# Substitutions in a minibinder against an Hsp90 ATPase activator homologue

An arginine on one of the target's helices stood at the centre of this site, its long, positively charged side chain lying against the binder's second helix. The target was an Actinomycetes protein, the Activator of Hsp90 ATPase homologue 1/2-like C-terminal domain-containing protein (possibly just one domain of it), and the binder was a 63-residue minibinder.

Target sequence: MSPGNVDRVDQDAPQFGEDQRASHGSFALDVTFSAPPERVYAAFAEPELRVRWFRLPGESQTAEHELDFRVGGGETARNLFVSGDIQERLEYRSRFVDLVPARRLVYVYEAHVDGVRRWVSLVTIELTAQDGGTRLDWTEQYTYLVLSGDGMQDTAHLRGGTRLILNGLATVVDPERYRA

Starting binder: MTKEEYKEAFTKFILGNVEYVLRYAERRLKKSKSYESKEDILKSAADQSSDLLNYLAIFLRRN

Predicted complex (target, then binder):
């Protein structure tokens, strides 16, 4: 989950801002939807659809979202996360590099917590028509600029967050999954 | 919400998402017409569930 990966970062271990060595890695995952590629693509491209499944942690009342869906355009999301005594200002910013309708999205994004850039990623999403629906392939190369602990679980953290938001995407494009 | 209440709510949220993955896989298995397709459905569900459970484990260790 790109915006979900802006969730609260572990602060148990000593870590220090911009003067830390960067840590990088990559992951790839896939998921299928029963909706055709055009509908899955629209869920990224249309602000009213996108905001239904792509929101940073926090209250809906404090959530902010802007989408300029074009090559050279970008997306910003902001929210205020509050849990007990903890309050974090979360920010996601992206720029679209390549957009091929119903087939591919490529973008770079940054995740910030309290004004500090925590990581940056390049994401490639490919949509393939399959079995009357869509196979979505997500490939991400990330660079952590502020480590959580020793950084050994960064890949699993980003994979899991991405799975969570893609599960949310299913709620928008595959509504039969939610029949009562 | 206390820190402990938040951890419990997040745990329930993630486990609900895993249940969701599994229910969807079950419906797809009923409609699949080939063994190869069924294997792909099961692998996808296992991968998704594993990623979500690892995410939860990391969250609980860090919080």
């Amino acid at each position: 989950m790109s915006p979900g990966n802006v969730d609260r970062v572990d602060q148990d271990a000593p870590q220090f801002g911009e003067d830390q060595r960067a840590s990088h890695g990559s992951f790839a995952l896939d998921v299928t939807f029963s909706a055709p590629p055009e509908r899955v693509y629209a869920a990224f491209a249309e602000p009213e659809l996108r905001v239904r499944w792509f929101r940073l942690p926090g209250e809906s009342q404090t959530a902010e979202h802007e989408l300029d869906f074009r090559v050279g355009g970008g997306e910003t999301a902001r929210n205020l996360f509050v849990s007990g005594d903890i309050q974090e200002r979360l920010e996601y910013r992206s720029r679209f590099v390549d957009l091929v309708p119903a087939r591919r999205l490529v973008y770079v994004y940054e995740a910030h917590v309290d004004g500090v850039r925590r990581w940056v990623s390049l994401v490639t999403i490919e949509l393939t028509a399959q079995d009357g629906g869509t196979r979505l392939d997500w490939t991400e190369q990330y660079t952590y600029l502020v480590l959580s602990g020793d950084g050994m679980q960064d890949t699993a953290h980003l994979r899991g967050g991405t799975r969570l938001i893609l599960n949310g995407l299913a709620t928008v494009v595959d509504p039969e999954r939610y029949r009562a | 919400m206390t820190k402990e209440e938040y951890k419990e709510a997040f745990t329930k949220f993630i486990l609900g998402n895993v249940e969701y993955v599994l229910r969807y896989a079950e419906r797809r298995l009923k409609k699949s017409k080939s063994y190869e397709s069924k294997e792909d459905i099961l692998k996808s569900a296992a991968d998704q569930s594993s990623d979500l459970l690892n995410y939860l484990a990391i969250f609980l260790r860090r919080n």

All structures and outcomes here were computed, and none was checked by experiment.

The central arginine was the target's Arg163. Its helix also carried Gln153, Ala156, His157, Arg159, Gly160, Gly161, Leu164 and Asn167, and met both helices of the binder. The binder's first helix reached further, from the target's Phe81 and Ser83 on a strand to Arg177 and Tyr178 in the tail. A script chose the substitutions, each time modifying the best design so far, called the current lead.

## Design 1: N17R+R28K+L52H+R62L

With these substitutions, the binder was predicted to bind far worse than the start, and had no reliable placement. The binder's Asn17 had touched the target's Leu164 and hydrogen-bonded to Asn167, while Leu52 had rested against Arg163 and Leu164. Arg28 had hydrogen-bonded to the target's Thr32, and Arg62 had been peripheral. A polar histidine may have suited the Leu164 surface poorly, but no substitution was isolated.

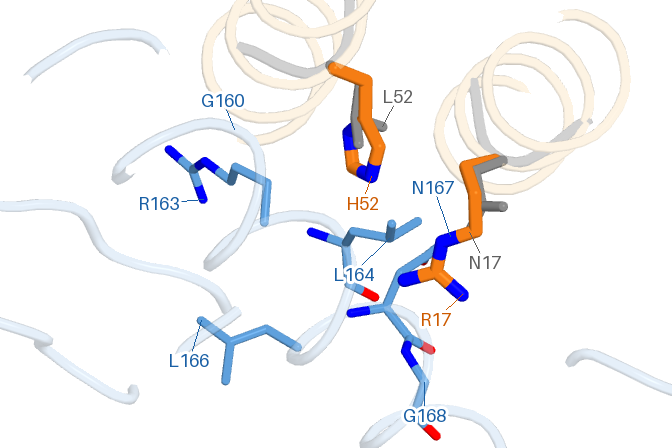
L52H and N17R laid onto the earlier pose near Arg163, Leu164 and Asn167, with old side chains gray, new ones orange and target residues blue. In every panel, a dashed line is a polar contact in that particular model; some don't hold up in repeat predictions, and the text doesn't count them.

## Design 2: D47E+Q48D

This pair gave a much weaker predicted binder than the start, again without a dependable pose. In the second helix, the binder's Asp47 had only grazed the target's Arg163, while Gln48 had lain against it. Acidic side chains would ordinarily complement an arginine, so the contacts did not explain the loss.

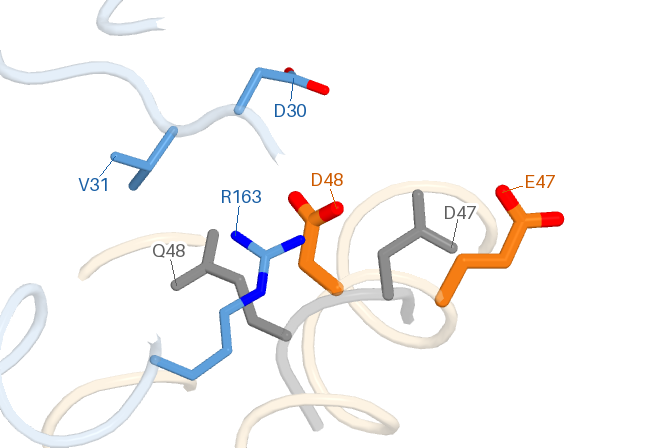
Q48D and D47E laid onto the earlier pose beside the target's Asp30, Val31 and Arg163.

## Design 3: F13K+Y20R+D47E+I58V

The predicted verdict was a gain, and this design became the current lead. The binder's Lys13 and Arg20 kept the contacts their aromatic predecessors had made with the target's Leu164 and Tyr178. The longer Glu47 formed a salt bridge with Arg159, although it also approached the like-charged Asp30. The smaller Val58 retained Gln153 but gave up Ala156 and His157. The salt bridge may have helped, but the credit belonged to the set.

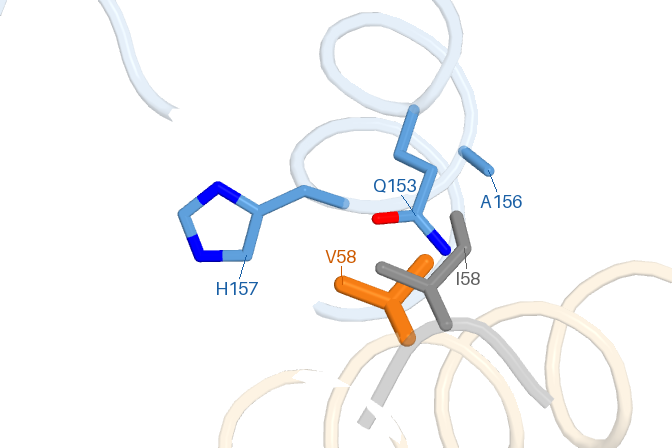
I58V beside the target's Gln153, Ala156 and His157.

## Design 4: N17G

With glycine here, the binder was expected to bind about as strongly, and the lead stood. Removing this first-helix side chain cost its contact with the target's Leu164. The glycine backbone still hydrogen-bonded to Asn167, as the binder's Arg20 now did too, which may have compensated.

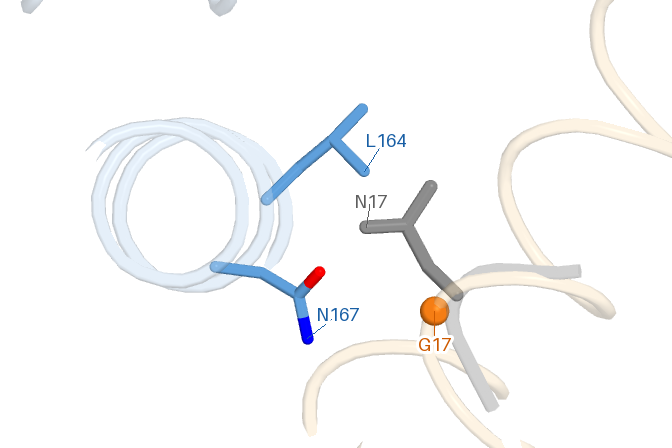
N17G beside the target's Leu164 and Asn167.

## Design 5: Y55W

Y55W weakened predicted binding and was dropped. The binder's Tyr55 had lain across the target's His157, Gly160, Gly161 and Leu164, whereas tryptophan kept only His157 and Gly160. Glycines leave a shallow patch on a helix where a flat ring can approach the backbone, and the larger indole probably fitted it less well.

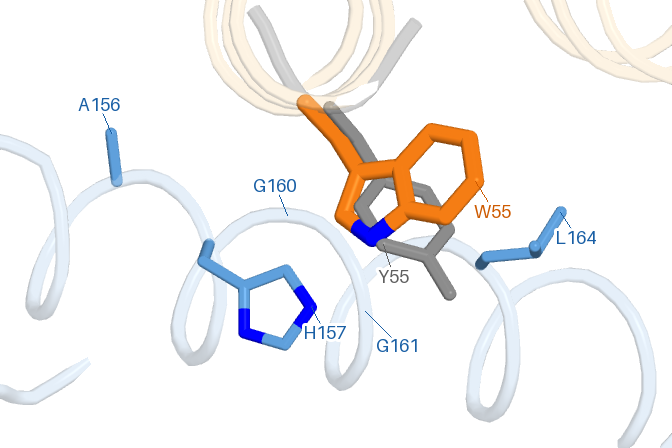
Y55W at the target's His157, Gly160, Gly161 and Leu164.

## Design 6: T2S+Q48W

Carrying these substitutions, the binder was modelled as binding far worse, with no trustworthy pose. Its Thr2, in the opening loop, had only brushed the target's Ser83 and Gly84, while Gln48 had sat against Arg163. A bulky tryptophan at that central position seemed the likelier cause, though it was not tested alone.

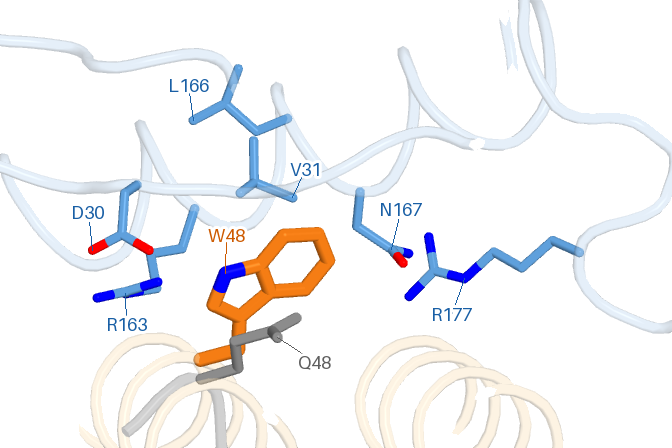
Q48W among the target's Asp30, Arg163, Asn167 and Arg177.

## Design 7: L52N

L52N produced a much weaker predicted binder than the current lead. The binder's Leu52 had fitted against the target's Arg163 and Leu164, but asparagine only skimmed Arg163 and Asn167. The binder's Lys13 and Ile14 also lost Leu164. This suggested that a nonpolar side chain at 52 supported a cluster spanning both binder helices.

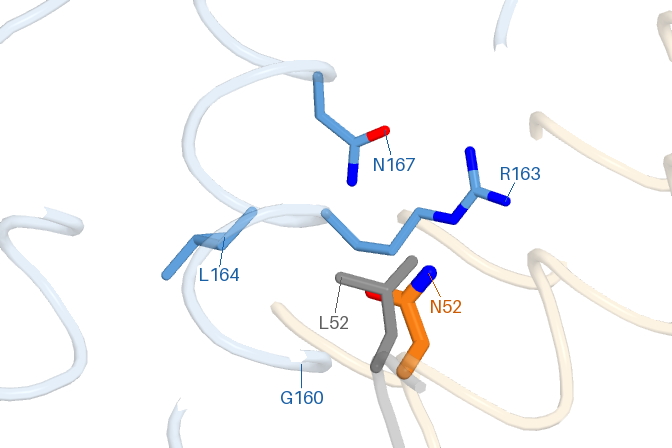
L52N near the target's Gly160, Arg163, Leu164 and Asn167.

## Design 8: N54L

The prediction for N54L was neutral, and it was not kept. Asparagine and leucine alike made only glancing contact with the target's Ala156, leaving little surface for a hydrophobic residue to bury. Elsewhere, the binder's Glu47 gained a salt bridge with Arg163 and its Arg62 met His157, without evident benefit.

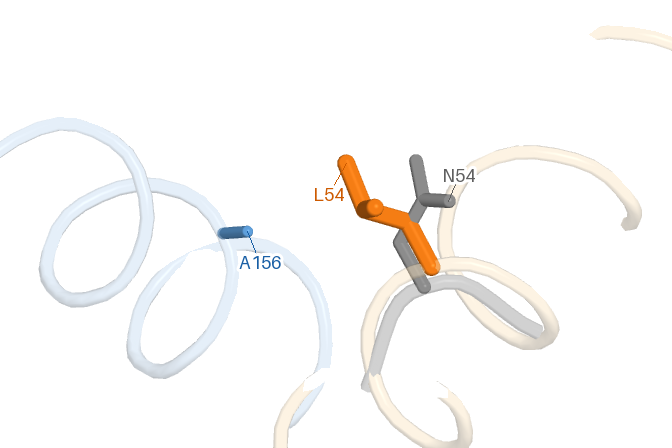
N54L beside the target's Ala156.

## Design 9: T2A

With alanine at position 2, the binder was expected to hold the target about as well, so the lead was unchanged. Both side chains sat at the fringe of the target's Ser83 and Gly84, and the threonine hydroxyl apparently contributed little.

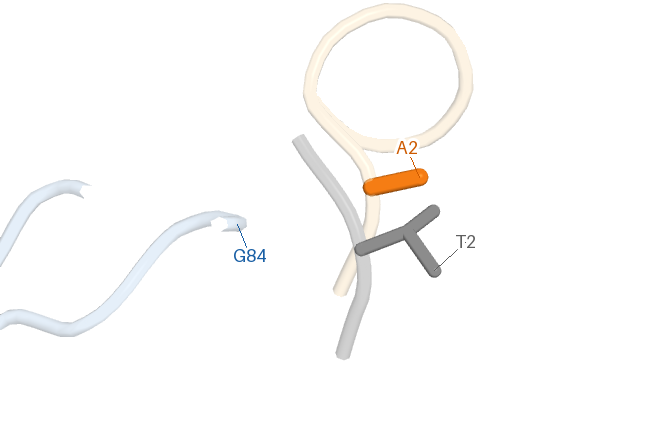
T2A beside the target's Gly84.

## Design 10: R20K+S37E

R20K+S37E strengthened predicted binding, and both were carried into a new lead. The binder's Lys20 lay against the target's Tyr178 as arginine had, and its Tyr24 now reached that ring too. Position 37, in the second helix, had no lasting target contact before or after. Lysine may have made room for Tyr24, or glutamate may have favored the helix, but the two effects were not separated.

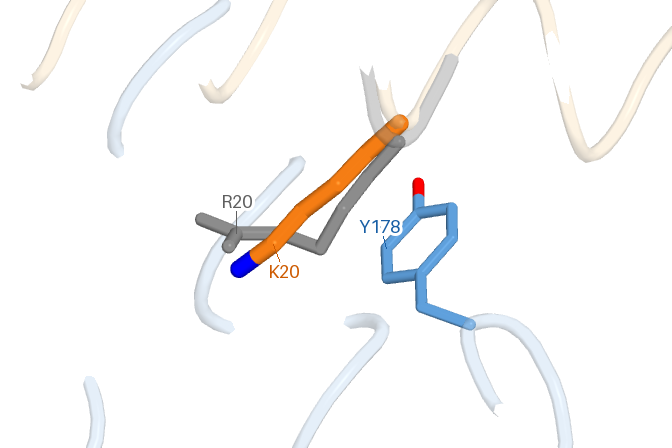
R20K against the target's Tyr178.

## Design 11: K20E+Y24N+D51E+N54L

This combination was predicted to bind far worse than the current lead. The binder's Glu20 still touched the target's Tyr178, but Asn24 lost it and kept only Arg177. Glu51 preserved the aspartate's salt bridges with Arg159 and Arg163, and Leu54 remained marginal at Ala156. The binder's Tyr55 gained contact with Leu164, while Arg27 lost a hydrogen bond to the Glu176 backbone. A looser hold on the target's tail was a plausible, unproven cause.

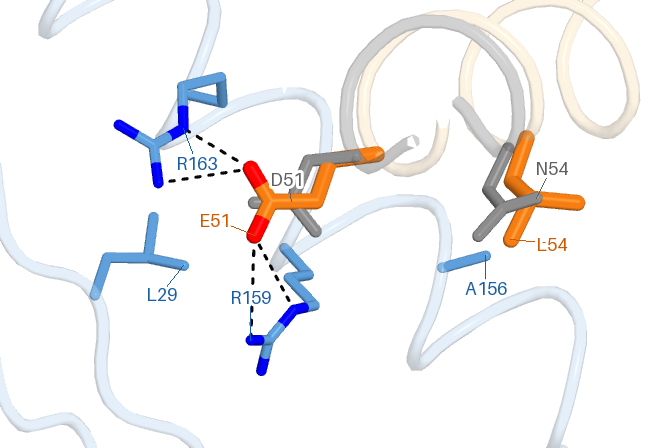
D51E and N54L near the target's Leu29, Ala156, Arg159 and Arg163.

## Design 12: Q48D

Q48D gave a stronger predicted binder and became the current lead. Aspartate kept the glutamine's contact with the target's Arg163, adding a salt bridge to it and a hydrogen bond to Asn167. These apparently outweighed the loss of the binder's Lys13 contact with Leu164 and its Asn17 bond to Asn167.

The lead now contained both substitutions from design 2. Their effect therefore seemed to depend on the rest of the binder, in a way the contacts did not reveal.

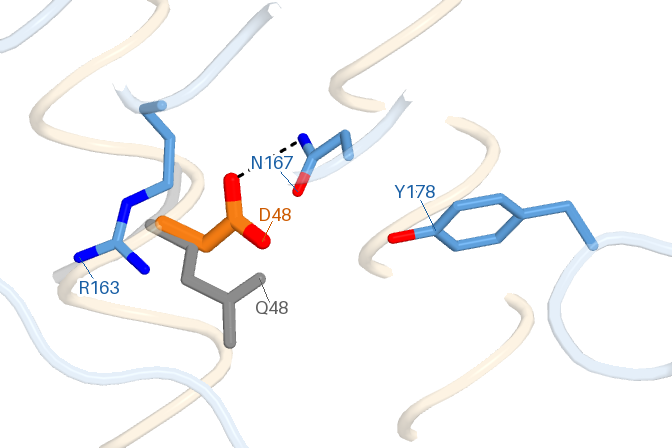
Q48D near the target's Arg163, Asn167 and Tyr178.

## Design 13: R27K+D48A+D51S+R62Q

The computed verdict was a large loss, with no credible pose. The binder's Asp48 and Asp51 had both paired with the target's Arg163, and Asp51 also with Arg159. Its Arg27 had hydrogen-bonded to the backbone of Arg177 and Arg179. In this lead, its Arg62 had touched Val9 and Asp10, hydrogen-bonded to Ser148 and paired with Asp154. Neutralizing several charge partners together probably mattered, although their shares were unknown.

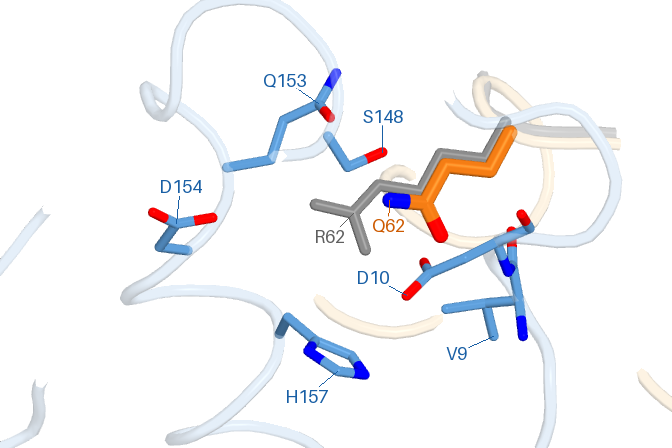
R62Q laid onto the earlier pose near the target's Val9, Asp10, Ser148 and Asp154.

## Design 14: I14E

With glutamate at 14, the binder was expected to bind less strongly, and the lead stayed. Its first-helix Ile14 had rested on the target's Leu164, which glutamate hardly reached. The binder's Asn17 also lost Leu164, and Arg62 lost its bond to Ser148. A carboxylate was probably a poor partner for this hydrophobic spot.

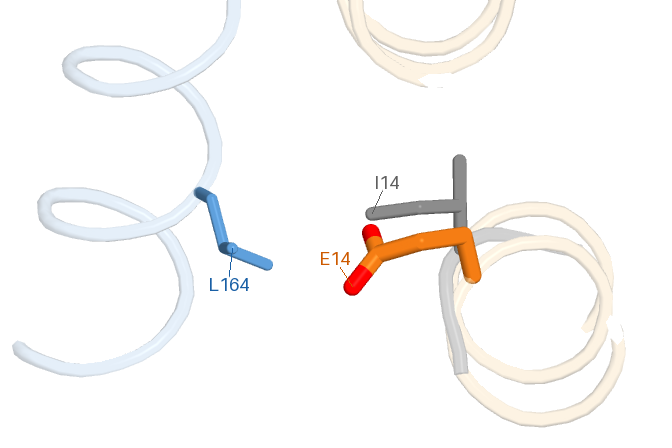
I14E beside the target's Leu164.

## Design 15: D48N

D48N left predicted binding about unchanged, and aspartate was retained. Asparagine gave up the salt bridge but still lay against the target's Arg163 and hydrogen-bonded to Asn167. The binder's Asn17 regained its bond to Asn167, while Arg62 lost its bond to Ser148. A short, polar side chain thus seemed to matter more at 48 than the charge itself.

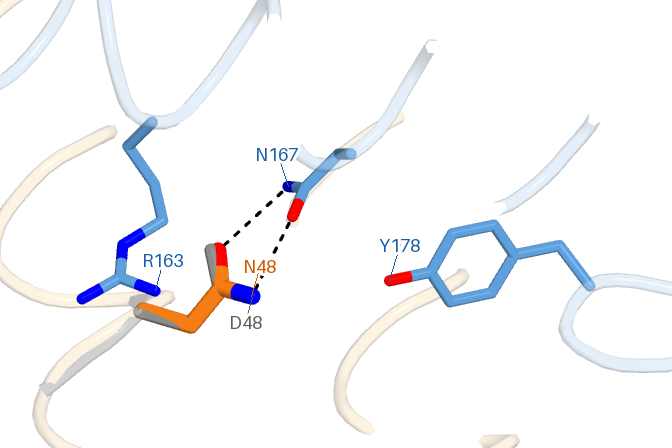
D48N near the target's Arg163, Asn167 and Tyr178.

## Design 16: D48L

With leucine at the same position, the binder was modelled as binding far worse. It adopted a different pose, with Leu48 against the target's His157 and Gly160 instead of Arg163 and Asn167. Leucine resembles asparagine in shape but its side chain cannot hydrogen-bond, which supported the need for polarity here.

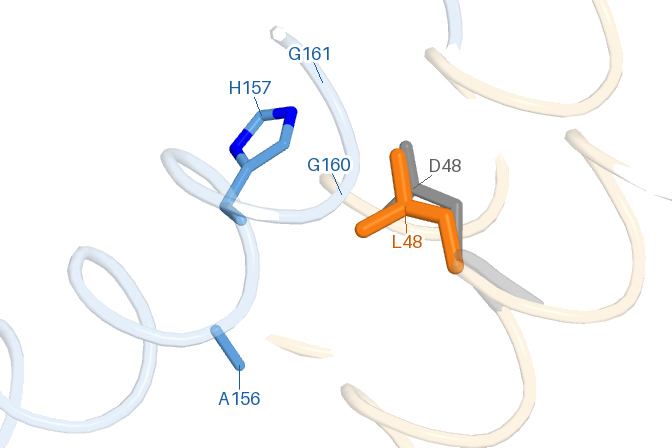
D48L near the target's Ala156, His157, Gly160 and Gly161, with the old binder laid onto the new pose.

## Design 17: Y6R

Y6R made a weaker predicted binder than the current lead. Early in the first helix, the binder's Tyr6 had covered the target's Phe81 and Ser83, while arginine kept only Phe81. A ring probably suited this strand surface better than a flexible cation. The binder's Arg62 also lost its bond to Ser148, but that had happened without penalty in design 15.

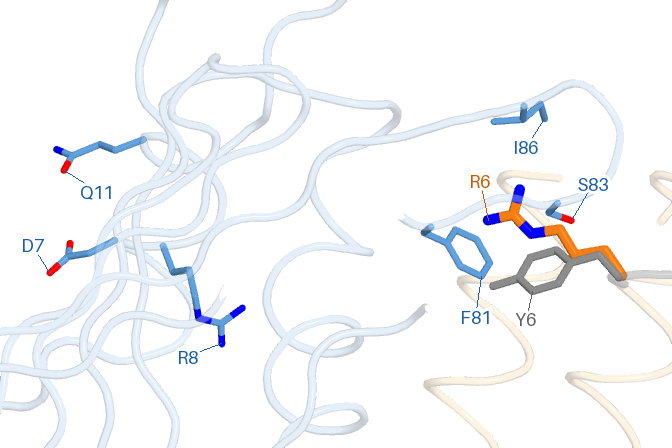
Y6R near the target's Arg8, Phe81, Ser83 and Ile86.

## Design 18: Y6F+I14K+Y24H+R62F

The prediction was a large loss, and the binder could not be placed with confidence. Its Tyr6 had met the target's Phe81 and Ser83, Ile14 had met Leu164, and Tyr24 had met Arg177 and Tyr178. Phenylalanine at 62 could not reproduce the arginine's bonds to Ser148 and Asp154. A charge at 14 echoed design 14, but no single substitution could be blamed.

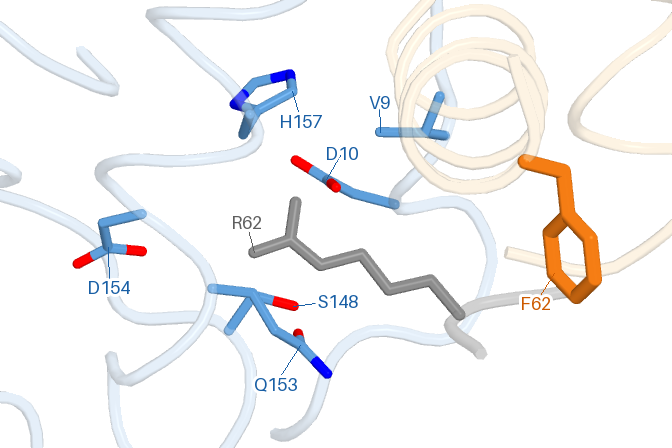
R62F laid onto the earlier pose near the target's Val9, Asp10, Ser148 and Asp154.

## The final design

The best design overall was design 12, which differed from the start by F13K+Y20K+S37E+D47E+Q48D+I58V. It was predicted to bind far better than the starting binder, with a confidently modelled interface.

Final binder: MTKEEYKEAFTKKILGNVEKVLRYAERRLKKSKSYEEKEDILKSAAEDSSDLLNYLAVFLRRN

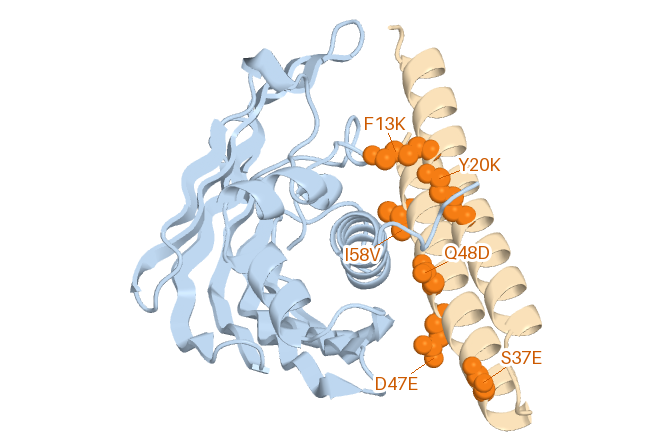
The final complex, with the target pale blue, the binder pale orange and side chains that differ from the start as orange spheres.

## What this target wants from a binder

The predictions favored polar partners for the target's Arg159, Arg163 and Asn167, next to nonpolar cover for Leu164. Binder position 48 did best with a short hydrogen-bonding side chain, aspartate or asparagine. Asp51 paired with both arginines, though it was never varied alone. Leu52 and Ile14 supplied the hydrophobic contacts, and tyrosine suited both position 55, over Gly160 and Gly161, and position 6, against Phe81 and Ser83.

On evidence from combined substitutions only, the predictions also favored Lys20, Tyr24 and Arg27 along the target's tail, and Arg62 by Asp154. Binder positions 2, 17 and 54 each tolerated the one replacement tested alone.

The changes to avoid, according to the predictions, were polar or charged residues at 52 and 14, leucine and probably tryptophan at 48, a larger ring at 55, and arginine at 6. A substitution that fared badly in one background could still merit another try, as Q48D showed.